# Editing a nanobody against an iron-molybdenum cofactor biosynthesis domain

The target is a dinitrogenase iron-molybdenum cofactor biosynthesis domain-containing protein from Desulfuromonadales, possibly just one domain of it.

Target sequence: MLSAGRRTMEKIRLCIGSDDERTIADSHMGDTQRFHLYDIFADGKYLFVGTRENSVKEMDHAQGDKMQRIIELLKEVDVFVARRKSPNFMKIAEKTRYQPVVVTQEEIGEIVAALGNRFAELDAFVTRRDNGERSSDIPTF

The site centres on a strand running from Lys45 to Val49, with Phe41 and the loop residue Asp43 nearby. The binder is a nanobody with three binding loops, CDR1 to CDR3, numbered sequentially along its chain.

Starting design: EVQLVESGGGLVQTGDSLRLSCAASGSKSILDLMAWFRQAPGKQRELVARVTDDGSTTYADFAKVRFTISRDTAKQTVYLQMSSLRPEDTAVYYCAVQENFRSYWGQGTQVTVSS

Co-folded model of the target and the binder:
């Protein structure tokens, strides 16, 4: 069994992009209107933490890398959740501490439940990144 | 629908103690999780501590030594005992609960720690 490693608190903060507050966005992260933050726990419990507006959505030109600015906007997020792999998700996987994951569900409530039910597996990915791993492998949950 | 009212915040000096309370009303069942979060200006809302319906507790690293979470199930109330307060603990402290997969938040109580 994989443990949390060096983590002393069993909590993962998810970022889920959404344009309608109920379903995960199918668009690229740079074009998503809002990010919903959830804390999930090893015991299957969770809390909705809040919503962040995507302030970088209106950046049209060479103002810098949109993905890097989204990452800076969403400090302390552990996991970025998307419906599809994308070039931006590959960049996150290769270059940052954040864990991208792909999910097959559309409803945010189902996504949060699914990730919570597989908390130990997800936590192993997050822990490897806390320890410096930068794999391009993006798991699907 | 669950309604949460925090109390106990205020202005205190470095080294002081403070006890926060959060009373939950309107619940139809046992609250699965009660928790304290905090948010300082310009920062993300962060977990301080949580307590589950079976009494298990979890603390953020910064809170582990100096803060104690507890709940009174009969009163549907969660407490945060804070000791050895530092200016870095200055924040709005929020109560949060989970009931039947729904999350509810209080409006927050300000804690300000001066030197």
């Amino acid at each position: 069994m994989l443990s949390a490693g060096r983590r002393t608190m069993e909590k993962i903060r998810l970022c889920i992009g959404s344009d309608d507050e109920r379903t995960i966005a199918d668009s690229h992260m740079g074009d998503t209107q809002r990010f919903h933050l959830y804390d999930i726990f090893a015991d299957g419990k969770y809390l909705f933490v809040g919503t962040r507006e995507n302030s970088v959505k209106e950046m049209d030109h060479a103002q810098g890398d949109k993905m890097q600015r989204i990452i800076e906007l969403l400090k302390e997020v552990d996991v970025f959740v998307a419906r599809r792999k994308s070039p931006n998700f590959m960049k996150i996987a290769e270059k940052t501490r954040y864990q991208p994951v792909v999910v097959t569900q559309e409803e945010i409530g189902e996504i949060v439940a699914a990730l919570g039910n597989r908390f130990a597996e997800l936590d192993a990915f997050v822990t490897r990144r806390d320890n410096g791993e930068r794999s391009s492998d993006i798991p699907t949950f | 629908e669950v309604q949460l009212v925090e109390s106990g915040g205020g202005l205190v000096q470095t080294g002081d103690s403070l006890r926060l309370s959060c009373a939950a009303s309107g619940s139809k069942s046992i609250l699965d999780l009660m928790a304290w979060f905090r948010q300082a200006p310009g920062k993300q809302r962060e977990l301080v501590a949580r307590v589950t319906d079976d009494g298990s507790t979890t603390y953020a690293d910064f809170a582990k030594v100096r803060f104690t979470i507890s709940r009174d199930t009969a009163k549907q109330t969660v407490y945060l005992q804070m000791s050895s307060l530092r200016p870095e603990d200055t924040a709005v402290y929020y109560c949060a609960v989970q009931e039947n997969f729904r999350s509810y938040w209080g409006q927050g109580t300000q804690v300000t720690v001066s030197s």

All structures and binding effects here are computed by a prediction model, not measured in a laboratory. Each variant is built on the best design so far and compared with it.

## F101V

The binder's Phe101, in CDR3, hydrogen-bonds through its backbone to the target's Tyr46. What happens when valine replaces the ring?

Prediction: The modelled interaction gets stronger, and F101V is carried forward. Val101 keeps the bond, which needs no particular side chain. The contacts do not explain the gain.

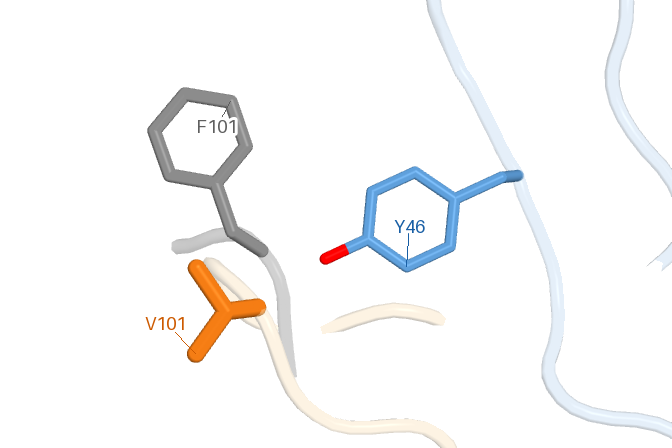
F101V beside the target's Tyr46, with the old side chain gray, the new one orange and target residues blue. The close-ups each come from a single predicted structure, whose polar contacts are dashed; the text follows the consensus of the predictions, so the two can differ.

## S103D

Ser103 in CDR3 lies against the target's Leu47 and Phe48 and hydrogen-bonds to the Phe48 backbone. How does aspartate fare here?

Prediction: Predicted affinity decreases sharply, with no reliable placement of the binder, and the edit is dropped. A charged group is probably costly to bury against these hydrophobic residues.

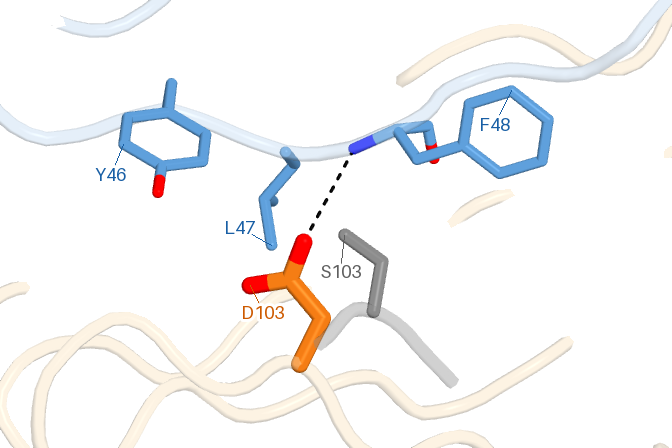
S103D with the target's Tyr46, Leu47 and Phe48.

## D32Y+S103Y

Asp32 in CDR1 rests against the target's Lys45, while Ser103 meets its Leu47 and Phe48. What if both become tyrosine?

Prediction: This variant is far less likely to bind, by the model, and is discarded. Its position on the target is uncertain. A ring at 103 may crowd the strand, but either edit could be responsible.

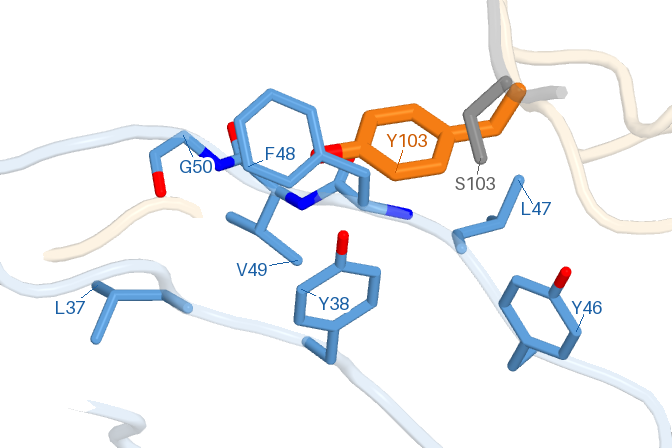
S103Y laid onto the earlier design's pose, near target residues including Tyr46, Leu47 and Phe48.

## R50N

Arg50 in CDR2 lies against the target's Phe41 and forms a salt bridge with its Asp43. What does a change to asparagine do?

Prediction: The predicted effect is strongly negative, so arginine stays. No dependable complex emerges. Short, neutral asparagine cannot form the salt bridge and probably lacks the reach to cover Phe41.

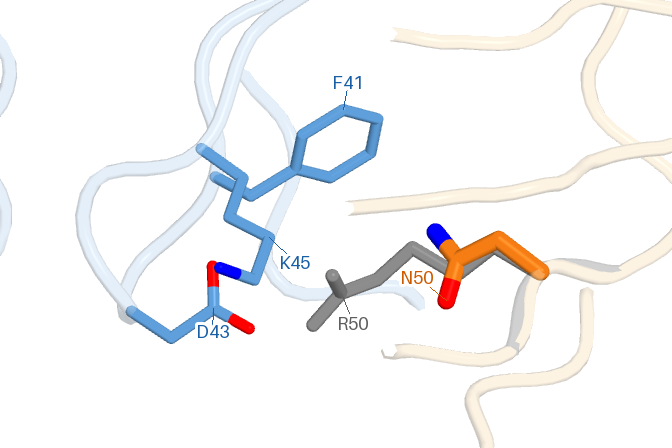
R50N laid onto the earlier design's pose, with the target's Phe41, Asp43 and Lys45.

## T58M+Q98E

Thr58 in CDR2 grazes the target's Met9, and Gln98 in CDR3 hydrogen-bonds to the target's Tyr46 backbone. What follows from methionine at 58 and glutamate at 98?

Prediction: The modelled interaction gets much weaker, and neither edit is kept. The model cannot place the binder with confidence. Glutamate has glutamine's shape but adds a charge and loses the amide's hydrogen-bond donor. That may matter, though T58M could also contribute.

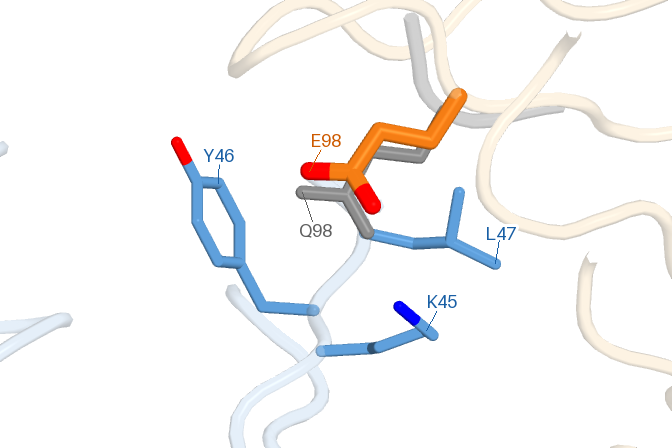
Q98E laid onto the earlier design's pose, with the target's Lys45, Tyr46 and Leu47.

## V101Y

The binder's Val101 makes a backbone hydrogen bond to the target's Tyr46. How does tyrosine compare at this position?

Prediction: Predicted affinity decreases steeply, leaving no trustworthy binding geometry, and valine remains. Its compact shape may suit the loop better. Bulk alone is an incomplete explanation, since the starting design accommodates phenylalanine here.

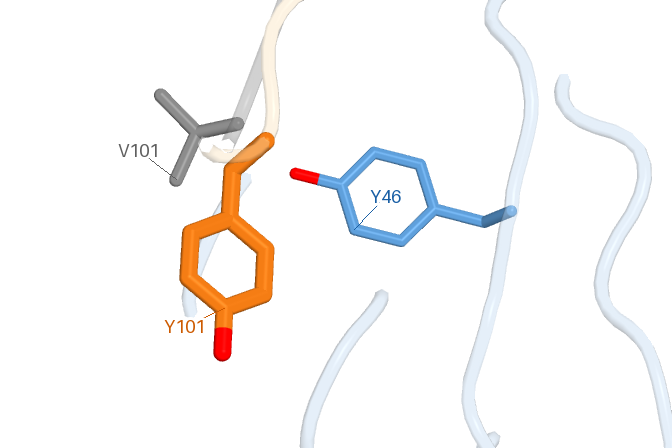
V101Y with the target's Tyr46.

## Q98K

The binder's Gln98 hydrogen-bonds to the backbone of the target's Tyr46. What if it becomes lysine?

Prediction: By the model, the variant is much less likely to bind, and it is set aside. No clear docking arrangement appears. Lysine probably cannot reproduce the amide's hydrogen bonding, and it may bring positive charge close to the target's Lys45.

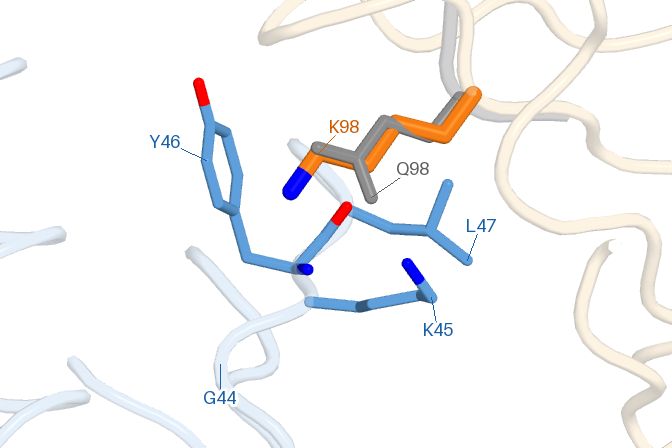
Q98K laid onto the earlier design's pose, with the target's Lys45, Tyr46 and Leu47.

## K28S+N100G

Lys28 in CDR1 has no consistent target contact, and Asn100 in CDR3 only brushes the target's Tyr46. What comes of shrinking them to serine and glycine?

Prediction: The predicted effect is positive, and both edits join the best design so far. Neither position changes its contacts. Elsewhere, the binder's Asp32 gains a salt bridge with the target's Lys45, while the binder's Trp105 loses contact with the target's Val49. The loops may settle differently, but neither edit can be credited alone.

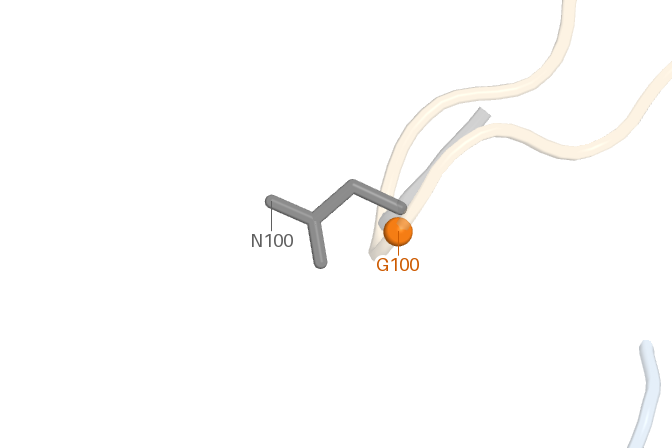
N100G, with no target residue close enough to be drawn.

## D32N

The binder's Asp32 now rests against the target's Lys45 and forms a salt bridge with it. What happens with neutral asparagine?

Prediction: Predicted affinity is about the same, and aspartate is retained. Asn32 only skims Lys45, while the binder's Trp105 regains the target's Val49. The salt bridge may be worth little, or the restored contact may offset its loss.

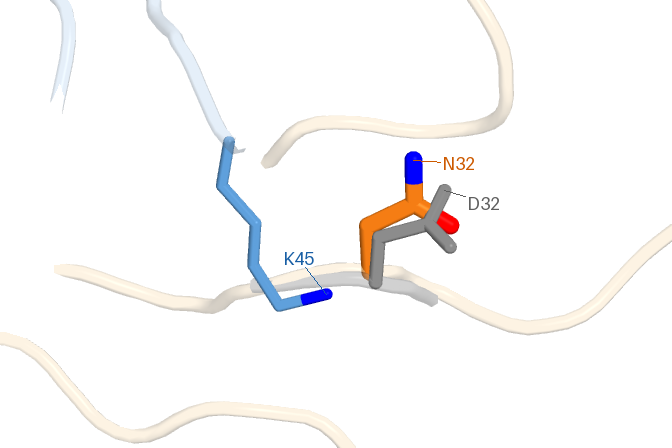
D32N with the target's Lys45.

## T52S

Thr52 in CDR2 sits against the target's Lys45. What is the effect of serine, which lacks threonine's methyl group?

Prediction: Predicted affinity increases, so T52S is carried forward. Ser52 still meets Lys45 and adds a hydrogen bond to the target's Asp43. The binder's Trp105 regains the target's Val49, although the binder's Asp54 comes near the like-charged Asp43. A smaller side chain may let CDR2 fit more closely, perhaps helped by the new bond.

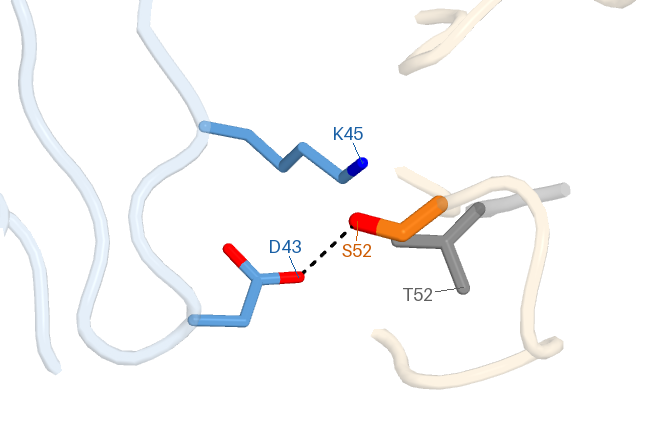
T52S with the target's Asp43 and Lys45.

## A35P

The binder's Ala35, at the end of CDR1, lightly touches the target's Leu47. What does proline do here?

Prediction: The modelled interaction gets far weaker, and alanine stays. Pro35 makes no lasting target contact. The binder's Asp32 and Leu33 stop packing against the target's Lys45, and Leu33 also loses the target's Leu47, which the binder's Trp105 now touches. Proline restricts the backbone and removes its NH donor, probably displacing CDR1.

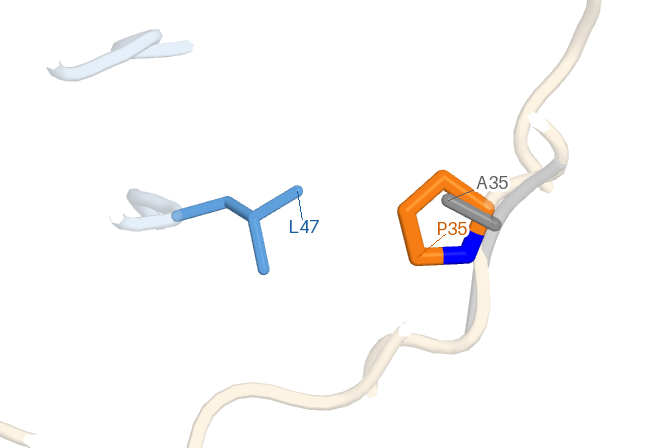
A35P with the target's Leu47.

## Q98F

The binder's Gln98 both lies against the target's Tyr46 and hydrogen-bonds to its backbone. How does phenylalanine fare?

Prediction: The predicted effect is heavily negative, with no credible bound arrangement, and the edit is left behind. The ring offers no hydrogen bond and may be too broad for the space along the strand.

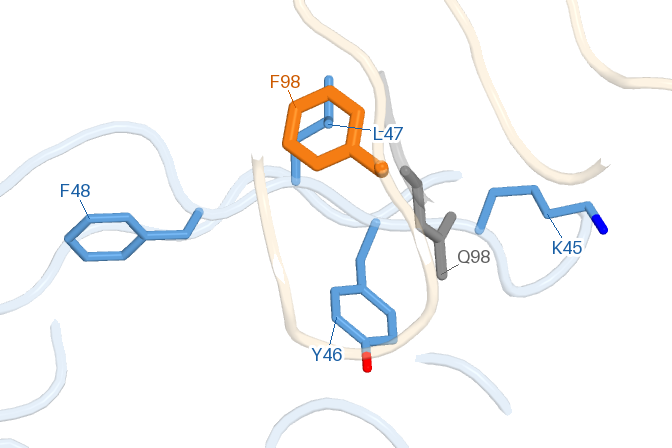
Q98F laid onto the earlier design's pose, with the target's Lys45 through Phe48.

## V97L

Val97 in CDR3 makes marginal contact with the target's Leu47. What changes with the longer leucine?

Prediction: The variant is less likely to bind, by the model, so valine is kept. Leu97 makes the same faint contact, leaving the decline unexplained. Valine's preference for strand conformations may better support the base of CDR3.

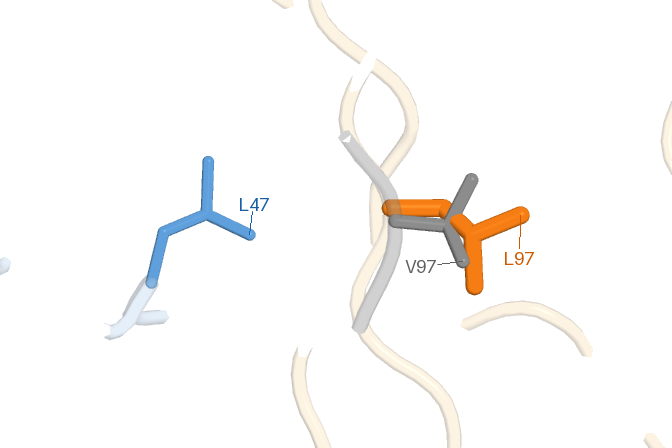
V97L with the target's Leu47.

## S52A+S56H

In CDR2, Ser52 and Ser56 both hydrogen-bond to the target's Asp43, and Ser52 also touches its Lys45. What if they become alanine and histidine, respectively?

Prediction: The modelled interaction is essentially unchanged, and both serines remain. Ala52 keeps the Lys45 contact. Both bonds to Asp43 disappear, but the binder's His56 and Thr58 now hydrogen-bond to the target's Glu10. The new bonds may compensate, or small size at 52 may matter more than the hydroxyl.

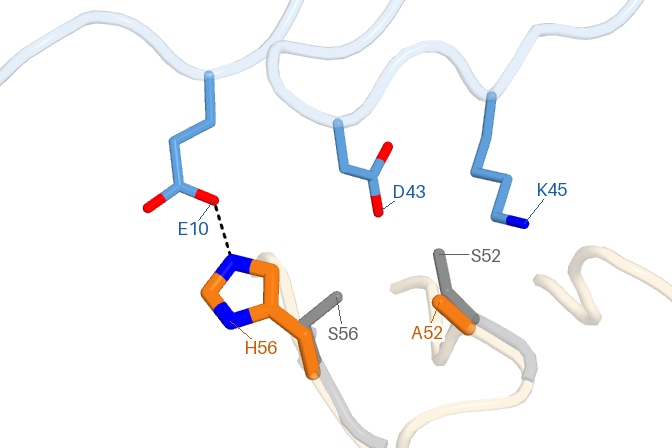
S52A+S56H with the target's Glu10, Asp43 and Lys45.

## A96S+Q98Y

In CDR3, Ala96 nestles against the target's Leu47, and Gln98 touches and hydrogen-bonds to the target's Tyr46. What do serine at 96 and tyrosine at 98 bring?

Prediction: Predicted affinity decreases greatly, and the pair is dropped. The binder's placement becomes uncertain. Losing Gln98 could be enough, given the result with phenylalanine, so the effect of a hydroxyl beside Leu47 remains unknown.

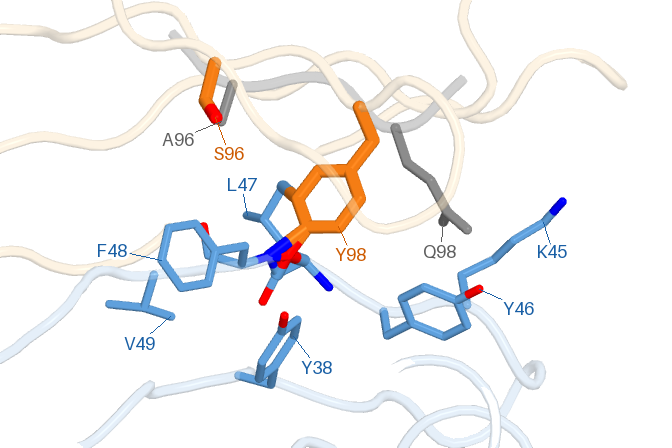
A96S+Q98Y with target residues including Tyr46, Leu47 and Phe48.

## V101T

The binder's Val101 now has only a glancing contact with the target's Tyr46. What happens with threonine, similar in shape but polar?

Prediction: The predicted effect is neutral, and valine stays. Thr101 touches Tyr46 just as lightly, suggesting that compact shape counts for more here than hydrophobicity.

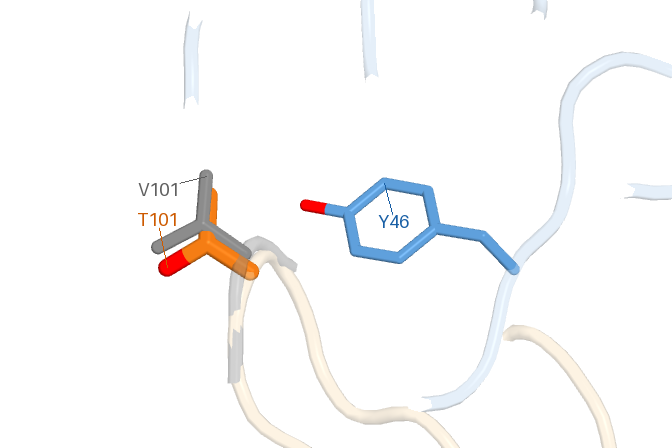
V101T with the target's Tyr46.

## R102K

Arg102 in CDR3 has no persistent contact with the target. How does lysine compare?

Prediction: The variant is about as likely to bind, by the model, and is not adopted. Lys102 also stays clear of the target and keeps the positive charge, so the interface probably changes little.

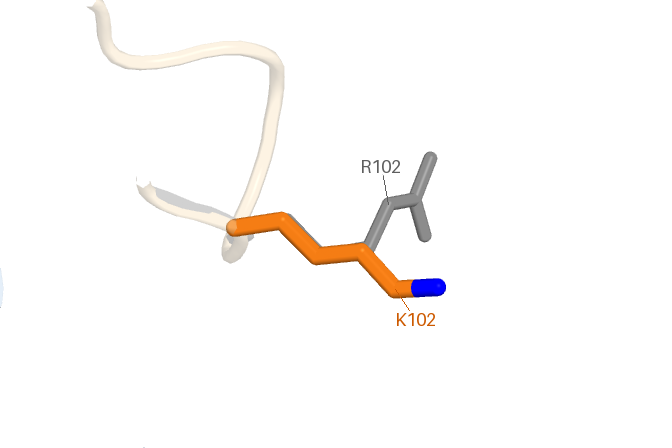
R102K, with no target residue near enough to be drawn.

## The resulting design

The best design overall carries K28S+T52S+N100G+F101V. It is far more likely to bind than the starting design, by the model, and its interface is predicted with confidence.

Final design: EVQLVESGGGLVQTGDSLRLSCAASGSSSILDLMAWFRQAPGKQRELVARVSDDGSTTYADFAKVRFTISRDTAKQTVYLQMSSLRPEDTAVYYCAVQEGVRSYWGQGTQVTVSS

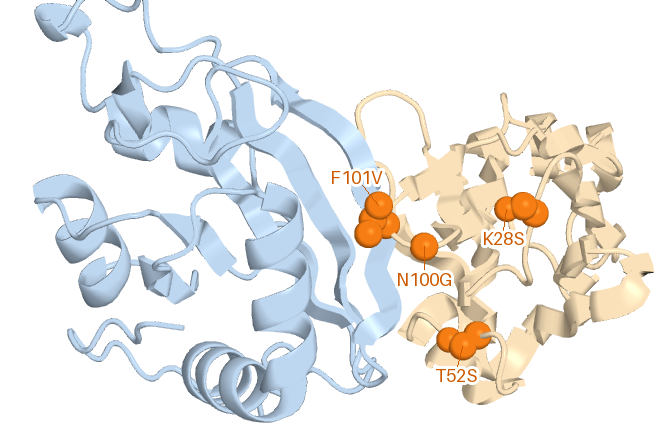
The whole final complex, with the target pale blue, the binder pale orange and side chains that differ from the start as orange spheres.

## What this target wants from a binder

The predictions favor a binder that hydrogen-bonds along the target's strand, with Gln98 meeting the backbone of Tyr46, and Ser103 and Trp105 meeting that of Phe48. Neutral glutamine at 98 and small, uncharged serine at 103 look especially important, since every variant replacing either has much lower predicted affinity.

The binder's Leu33, Phe37, Leu47 and Ala96 provide hydrophobic cover for the target's Phe41, Leu47 and Val49, though none is edited alone. In CDR2, the model favors long, positive Arg50 against the target's Phe41 and Asp43, and a small residue at 52. The binder's Asp32 and Asp53 pair with the target's Lys45, but the charge at 32 appears dispensable.

Within CDR3, the predictions favor valine at 97 and valine or threonine at 101. They also favor Ser28 and Gly100 as a pair, and accept arginine or lysine at 102. They disfavor proline at 35, asparagine at 50, leucine at 97, tyrosine at 101, and charged or aromatic side chains at 98 and 103, though some of that last evidence comes from paired edits.